Side chains at the interface of a nanobody and an ABM domain-containing protein

A phenylalanine heads a short, nonpolar stretch of loop on our target, an ABM domain-containing protein. The rest of the site includes helices bearing arginines and glutamates, and a strand with a histidine. Here we compare variants of a nanobody against this surface. All structures and binding effects are computed rather than measured, so they may be mistaken.

Target sequence: MITEVVQVDIKPGQEKDFEQAVEMAQSIFKRSKGWKSLEIHRSIEKPSRYRLFIKWETLESHTVDFREGPNFTEWRALVGPYFAAPPEVEHMTAIGKF

Starting nanobody: EVQLLESGGGLVQPGGSLRLSCAASGFPFKLYAMSWVRQAPGKGPEWVSGITAGSNPIYYADSVQGRFTISRDNSKNTLYLQMNSLRAEDTAVYYCARDLLDPLPGFPVSLSPDSRGQGTLVTVSS

Folding the sequences together gives this model.
Amino acid sequence: MITEVVQVDIKPGQEKDFEQAVEMAQSIFKRSKGWKSLEIHRSIEKPSRYRLFIKWETLESHTVDFREGPNFTEWRALVGPYFAAPPEVEHMTAIGKF
Amino acid sequence: EVQLLESGGGLVQPGGSLRLSCAASGFPFKLYAMSWVRQAPGKGPEWVSGITAGSNPIYYADSVQGRFTISRDNSKNTLYLQMNSLRAEDTAVYYCARDLLDPLPGFPVSLSPDSRGQGTLVTVSS
């Protein structure tokens, strides 16, 4: 299991619409092979900045199956209009829970 | 550590051809989309072409469609760009980039140092 961490900056004033679009995207992710969960966090210090924490069964579940499939196209169309800048993406493995 | 090393640039006359290579290491290359981005002198970065991990689909900028061919060899961790019918406006530093398949509409292309190589210079001049 891996965590995709996404940082996005949202156009000021469109934060609620973006949050609703992510909620609407649940059906896209539920259809995606290897998807496990999604959490969305809003920055306290930078209120137009969000981080998404998306759990995938494998790195390939995200980078190949999702990114190369129609579900990514749907996701990008749904949320892309709200981006103020290109998203930053990183993949992580859990090393501990204390 | 992610490392991308572009090569194959040089001086060529208009109408000529070059083949660029990008040697990748430090990440599972076969699991990532790859792209070529170029930066002409005094200009911002311009996305050129992108290829999925499995080489289907492939995307091209309108400015290079029909002249350039992107490909990859996942067994050698290598990305390629075959450039034919070169024009003066193709003069640029060419970078390979990890995890950028095509640009977001309305945004400049990002060339984060963590996601690209050092580049290879292509000069098209008579």

Numbering runs sequentially along each chain, with no antibody scheme. Of the nanobody's binding loops, CDR1 lies by the target's Thr63 and His91, CDR2 by Glu68, and CDR3 by Arg67, Arg76 and Phe83. Each mutant is made from, and compared with, the baseline: the best design so far.

What does Tyr32→Asn do in CDR1? The mutant is predicted to bind far more weakly. The tyrosine rests against the target's Thr63 and His91 and hydrogen-bonds to the histidine, whereas asparagine yields no reliable model of the complex. A small amide probably cannot replace the ring's broad surface.

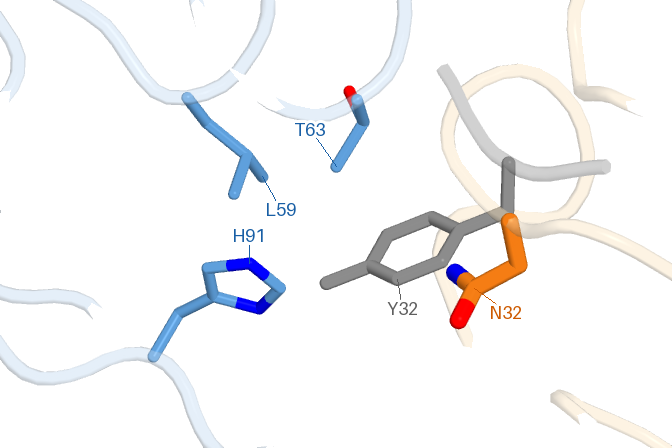
Tyr32→Asn with target Leu59, Thr63 and His91, showing the old side chain in gray, the new in orange and target residues in blue. Throughout, dashed lines are the polar contacts of just the one model drawn; only those that persist from model to model count as bonds in the text.

How about Leu104→Tyr with Phe107→Gly, both in CDR3? This pair is predicted to be strongly deleterious. In the baseline, Leu104 touches the target's Arg76, and Phe107 covers its Phe83 and Pro86. The mutant cannot be placed with confidence. Glycine removes a large hydrophobic side chain, but the two effects cannot be separated here.

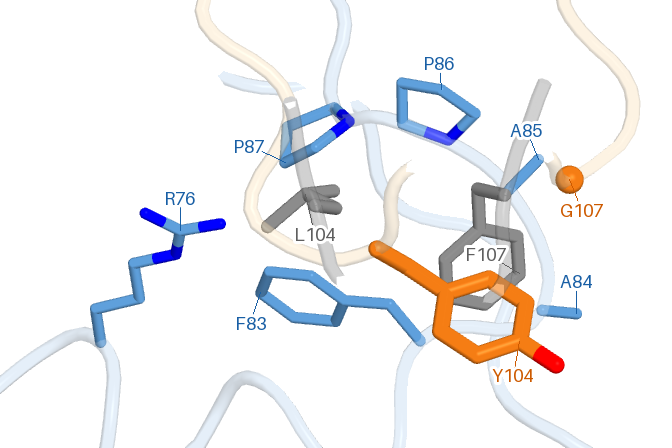
Leu104→Tyr and Phe107→Gly with target Arg76 and Phe83 through Pro87.

What if Tyr32→Arg accompanies Pro105→Asn in CDR3? Predicted binding is much weaker, and the binding geometry is uncertain. A flexible, charged chain replaces the ring lying on the target's Thr63 and His91. Pro105 has no consistent target contact but may shape its loop, so either edit could contribute.

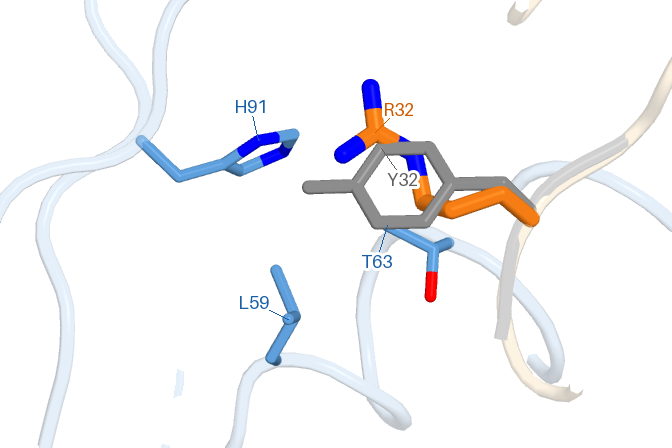
Tyr32→Arg, overlaid on the baseline pose, with target Leu59, Thr63 and His91.

Does Pro28→Asp in CDR1 make a difference? Yes, it is predicted to be highly deleterious. The proline only grazes the target's Leu59, and the mutant has no dependable placement, so contacts hardly explain the size of the effect. Lost loop rigidity is one possibility.

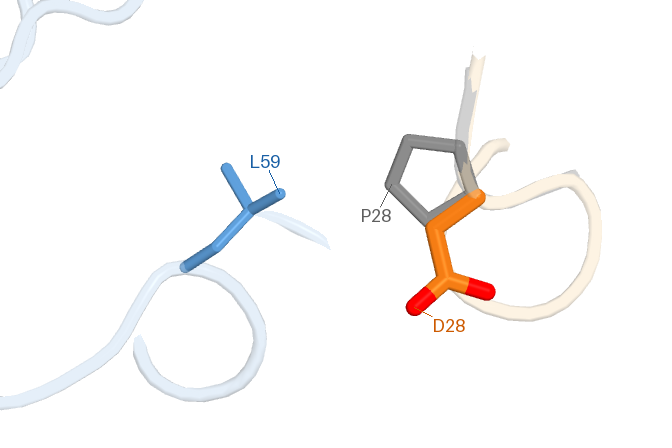
Pro28→Asp, overlaid on the baseline pose, with target Leu59.

How does CDR2 respond to Thr52→Tyr? The nanobody is predicted to bind more weakly. The compact threonine sits against the target's Glu68, while the tyrosine version finds no convincing fit, perhaps because its ring needs more room. The starting design remains the baseline.

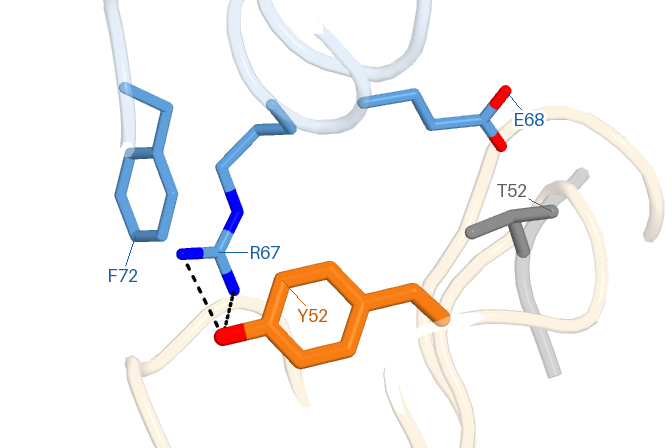
Thr52→Tyr with target Arg67, Glu68 and Phe72.

What comes of Tyr32→Phe? This mutant is predicted to bind more tightly and becomes the baseline. The ring still meets the target's Thr63 and His91, though the hydrogen bond goes with the hydroxyl. That suggests ring packing is what matters here. Elsewhere, the nanobody's Phe107 trades contact with target Pro86 for Gly80.

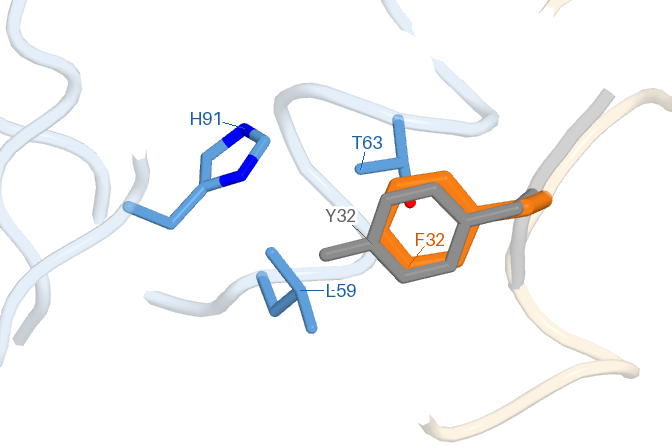
Tyr32→Phe with target Leu59, Thr63 and His91.

And Ala53→Arg in CDR2? Much weaker binding is predicted. Alanine hydrogen-bonds through its backbone to the target's Glu68, and with arginine no trustworthy complex emerges. Although the charge would complement that glutamate, the extra bulk may keep the backbone from approaching it.

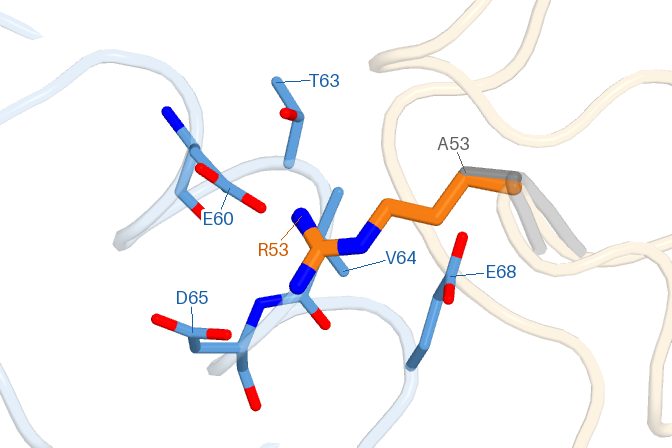
Ala53→Arg, overlaid on the baseline pose, with target Glu60, Thr63, Val64, Asp65 and Glu68.

What happens with Phe107→Asn and Ser110→Arg in CDR3? Together they are predicted to be very deleterious. Phe107 lies against the target's Arg76, Gly80 and Phe83, and Ser110 against its Pro86. The mutant's contacts are unresolved. Both edits bring strongly polar groups to a largely nonpolar patch, so either might be responsible.

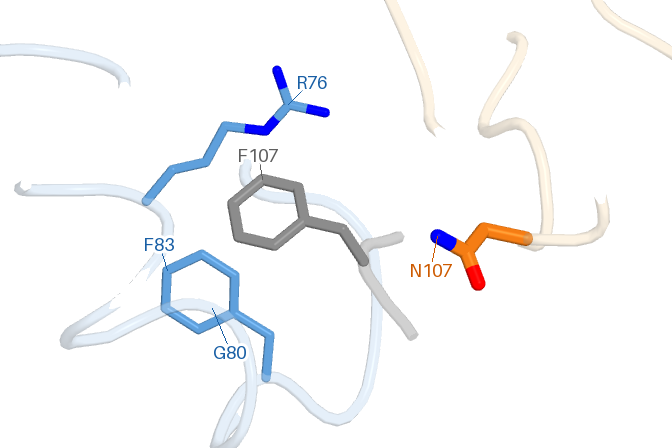
Phe107→Asn, overlaid on the baseline pose, with target Arg76, Gly80 and Phe83.

How does Pro108→Thr fare in the same loop? It is predicted to weaken binding. Proline nestles against the target's Ala85 and Pro86, while threonine only brushes Pro86, and the neighbouring Phe107 loses touch with target Arg76. The proline ring plausibly supplies both nonpolar surface and a useful loop shape.

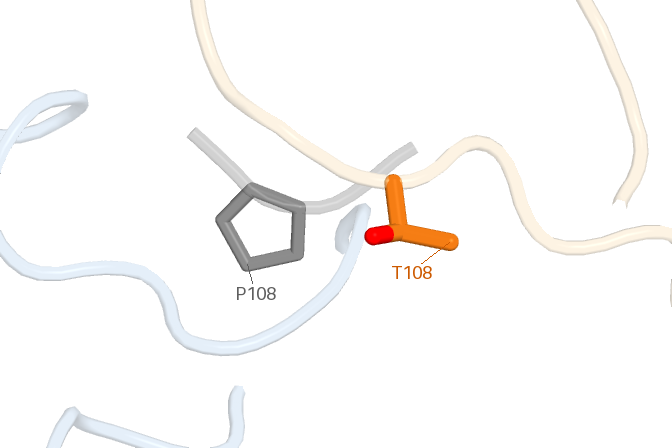
Pro108→Thr, with the baseline nanobody overlaid on the new pose.

What is the effect of Phe32→Ser? The mutant is predicted to bind far more weakly. The ring covering the target's Thr63 and His91 is gone, and no clear binding arrangement remains. As with asparagine, a small polar side chain seems unable to fill this space.

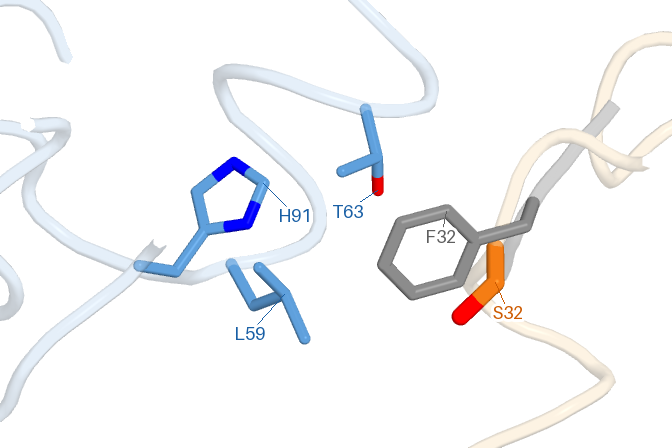
Phe32→Ser with target Leu59, Thr63 and His91.

What about Ser110→Arg alone? It is predicted to be strongly deleterious even with Phe107 intact. Serine fits beside the target's Pro86, whereas the arginine mutant cannot be positioned reliably. The spot may be too cramped or too nonpolar for a long, charged chain. The separate cost of Phe107→Asn stays unknown.

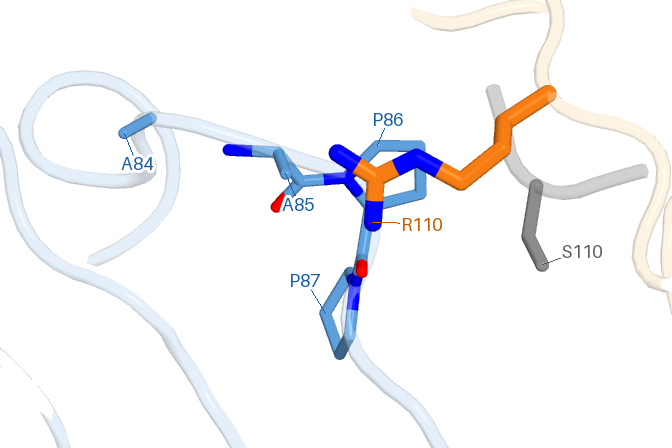
Ser110→Arg, overlaid on the baseline pose, with target Ala84 through Pro87.

Where do Pro57→Ile in CDR2 and Phe107→Leu in CDR3 lead? The pair is predicted to be beneficial, and both edits join the baseline. Ile57 lightly touches the target's Glu68, where proline had no steady partner. Leu107 keeps target Phe83 but exchanges Arg76 and Gly80 for Ala84, Ala85 and Pro86, a nonpolar run that may suit its branched shape.

The nanobody also shifts: its Pro103 backbone now hydrogen-bonds to target Arg76, and its Leu104 reaches target Phe83 and Pro87. Most of the change is around CDR3, but neither edit can take sole credit.

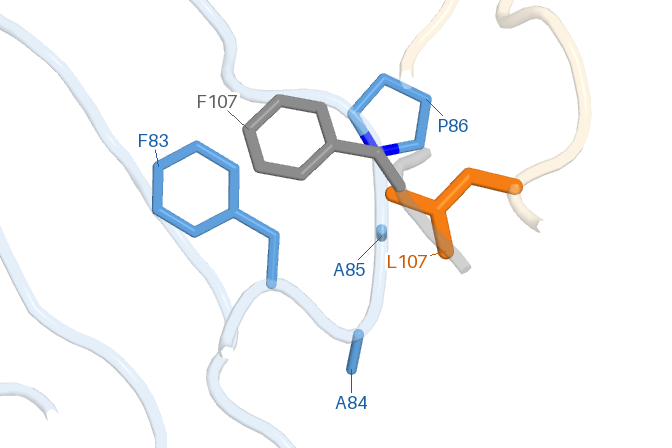
Phe107→Leu, with the previous nanobody overlaid on the new pose, beside target Phe83 through Pro86.

How do Phe32→Tyr and Leu107→Tyr compare with this baseline? Binding is predicted to be much weaker. Phe32 presses on the target's Leu59, Thr63 and His91, but Tyr32 only skims Leu59 and His91. Tyr107 keeps target Ala84 and meets Lys11, giving up Phe83, Ala85 and Pro86. The nanobody also loses Pro103's hydrogen bond and Leu104's contact with target Pro87. The larger, more polar side chains seem to loosen both patches, though their shares of the cost are unknown.

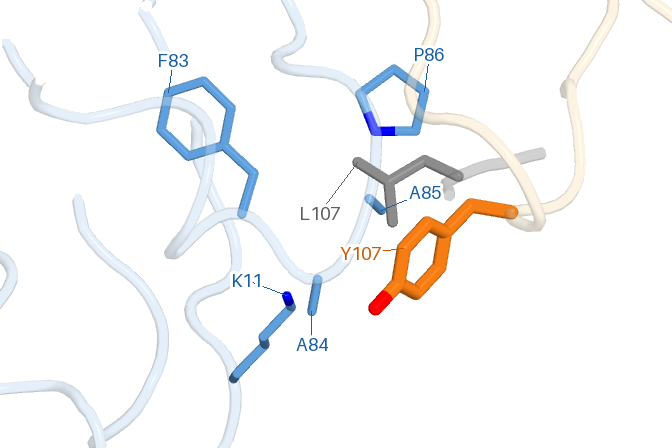
Leu107→Tyr with target Lys11 and Phe83 through Pro86.

What follows from Leu31→Lys in CDR1 plus Leu107→Gly? The combination is predicted to be severely deleterious. Leu31 leans on the target's Leu59 and Glu60, with a backbone hydrogen bond to Thr63, while Leu107 lines the target's Phe83 loop. The mutant gives no credible complex. Lost hydrophobic packing at either position could explain it.

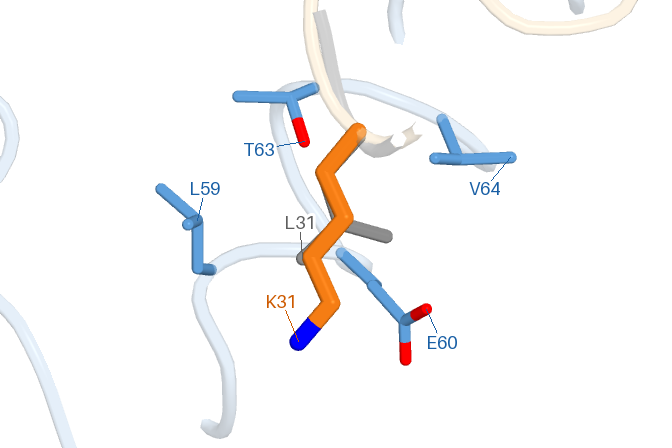
Leu31→Lys with target Leu59, Glu60, Thr63 and Val64.

What does Leu104→Tyr do by itself? The mutant is predicted to bind more tightly, and the edit is kept. Like leucine, tyrosine contacts the target's Arg76, Phe83 and Pro87, while the nanobody's Asp99 loses its salt bridge to target Arg67. Those contacts alone do not explain the gain, though a flat ring may pack better against arginine, phenylalanine and proline. The result also casts suspicion on Phe107→Gly in the earlier pairing, although the baseline has since changed.

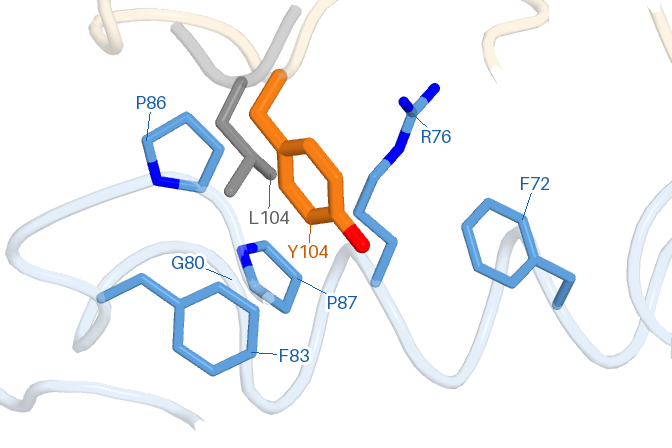
Leu104→Tyr with target Phe72, Arg76, Gly80, Phe83, Pro86 and Pro87.

How does Asp99→Arg in CDR3 turn out? Far weaker binding is predicted. Aspartate has only glancing contact with the target's Val89 and His91, and arginine has no persistent contact. The nanobody's Thr52, Gly54 and Asn56 gain hydrogen bonds to target Glu68, but Phe32 leaves target Thr63 and His91, and Asp102 loses its salt bridge to target Arg76. Reversing a charge near the target's arginines may unsettle the wider interface.

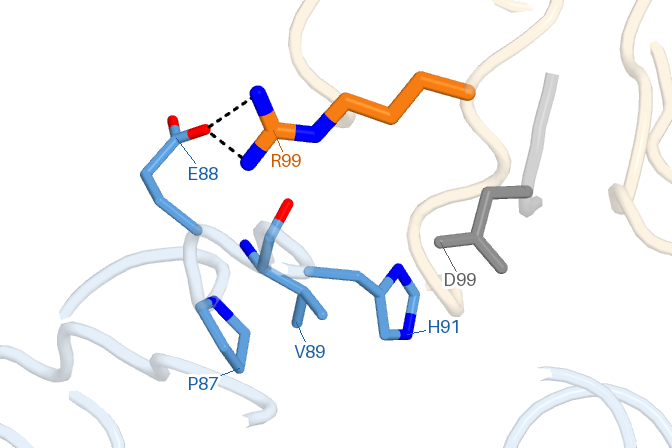
Asp99→Arg with target Pro87, Glu88, Val89 and His91.

The best design overall carries Tyr32→Phe, Pro57→Ile, Leu104→Tyr and Phe107→Leu, and is predicted to bind far more tightly than the start, with a confidently modelled interface.

Final nanobody: EVQLLESGGGLVQPGGSLRLSCAASGFPFKLFAMSWVRQAPGKGPEWVSGITAGSNIIYYADSVQGRFTISRDNSKNTLYLQMNSLRAEDTAVYYCARDLLDPYPGLPVSLSPDSRGQGTLVTVSS

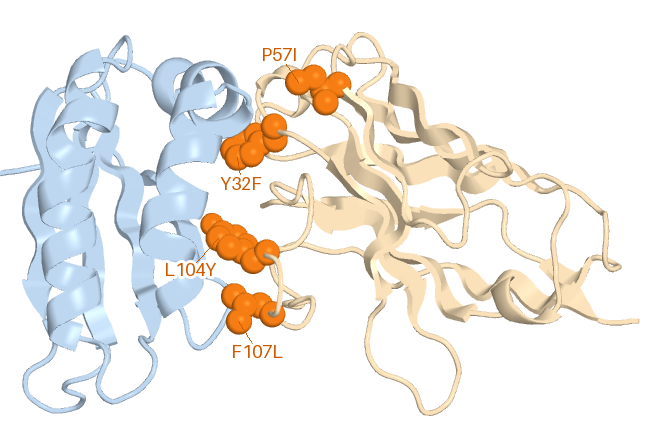
The final complex, with the target in pale blue, the nanobody in pale orange and side chains that differ from the start as orange spheres.

For this target, the predictions favor two nonpolar patches supported by polar contacts. In CDR1, that means Leu31 against the target's Leu59 and Glu60, and an aromatic ring at 32, preferably phenylalanine, against its Leu59, Thr63 and His91. In CDR3, it means Tyr104 across the target's Arg76, Phe83 and Pro87, and a hydrophobic residue such as leucine at 107 along its Phe83 loop. The nanobody's acidic Asp102 pairs with target Arg67 and Arg76, while the backbones of Leu31, Ala53 and Pro103 hydrogen-bond to target Thr63, Glu68 and Arg76, respectively.

The predictions also favor small side chains at nanobody positions 52, 53 and 110, and keeping the prolines at 28 and 108. They argue against small polar residues at 32 and arginine at 53, 99 or 110. Glycine, asparagine and tyrosine at 107 look unfavorable too, though each appears only alongside another edit.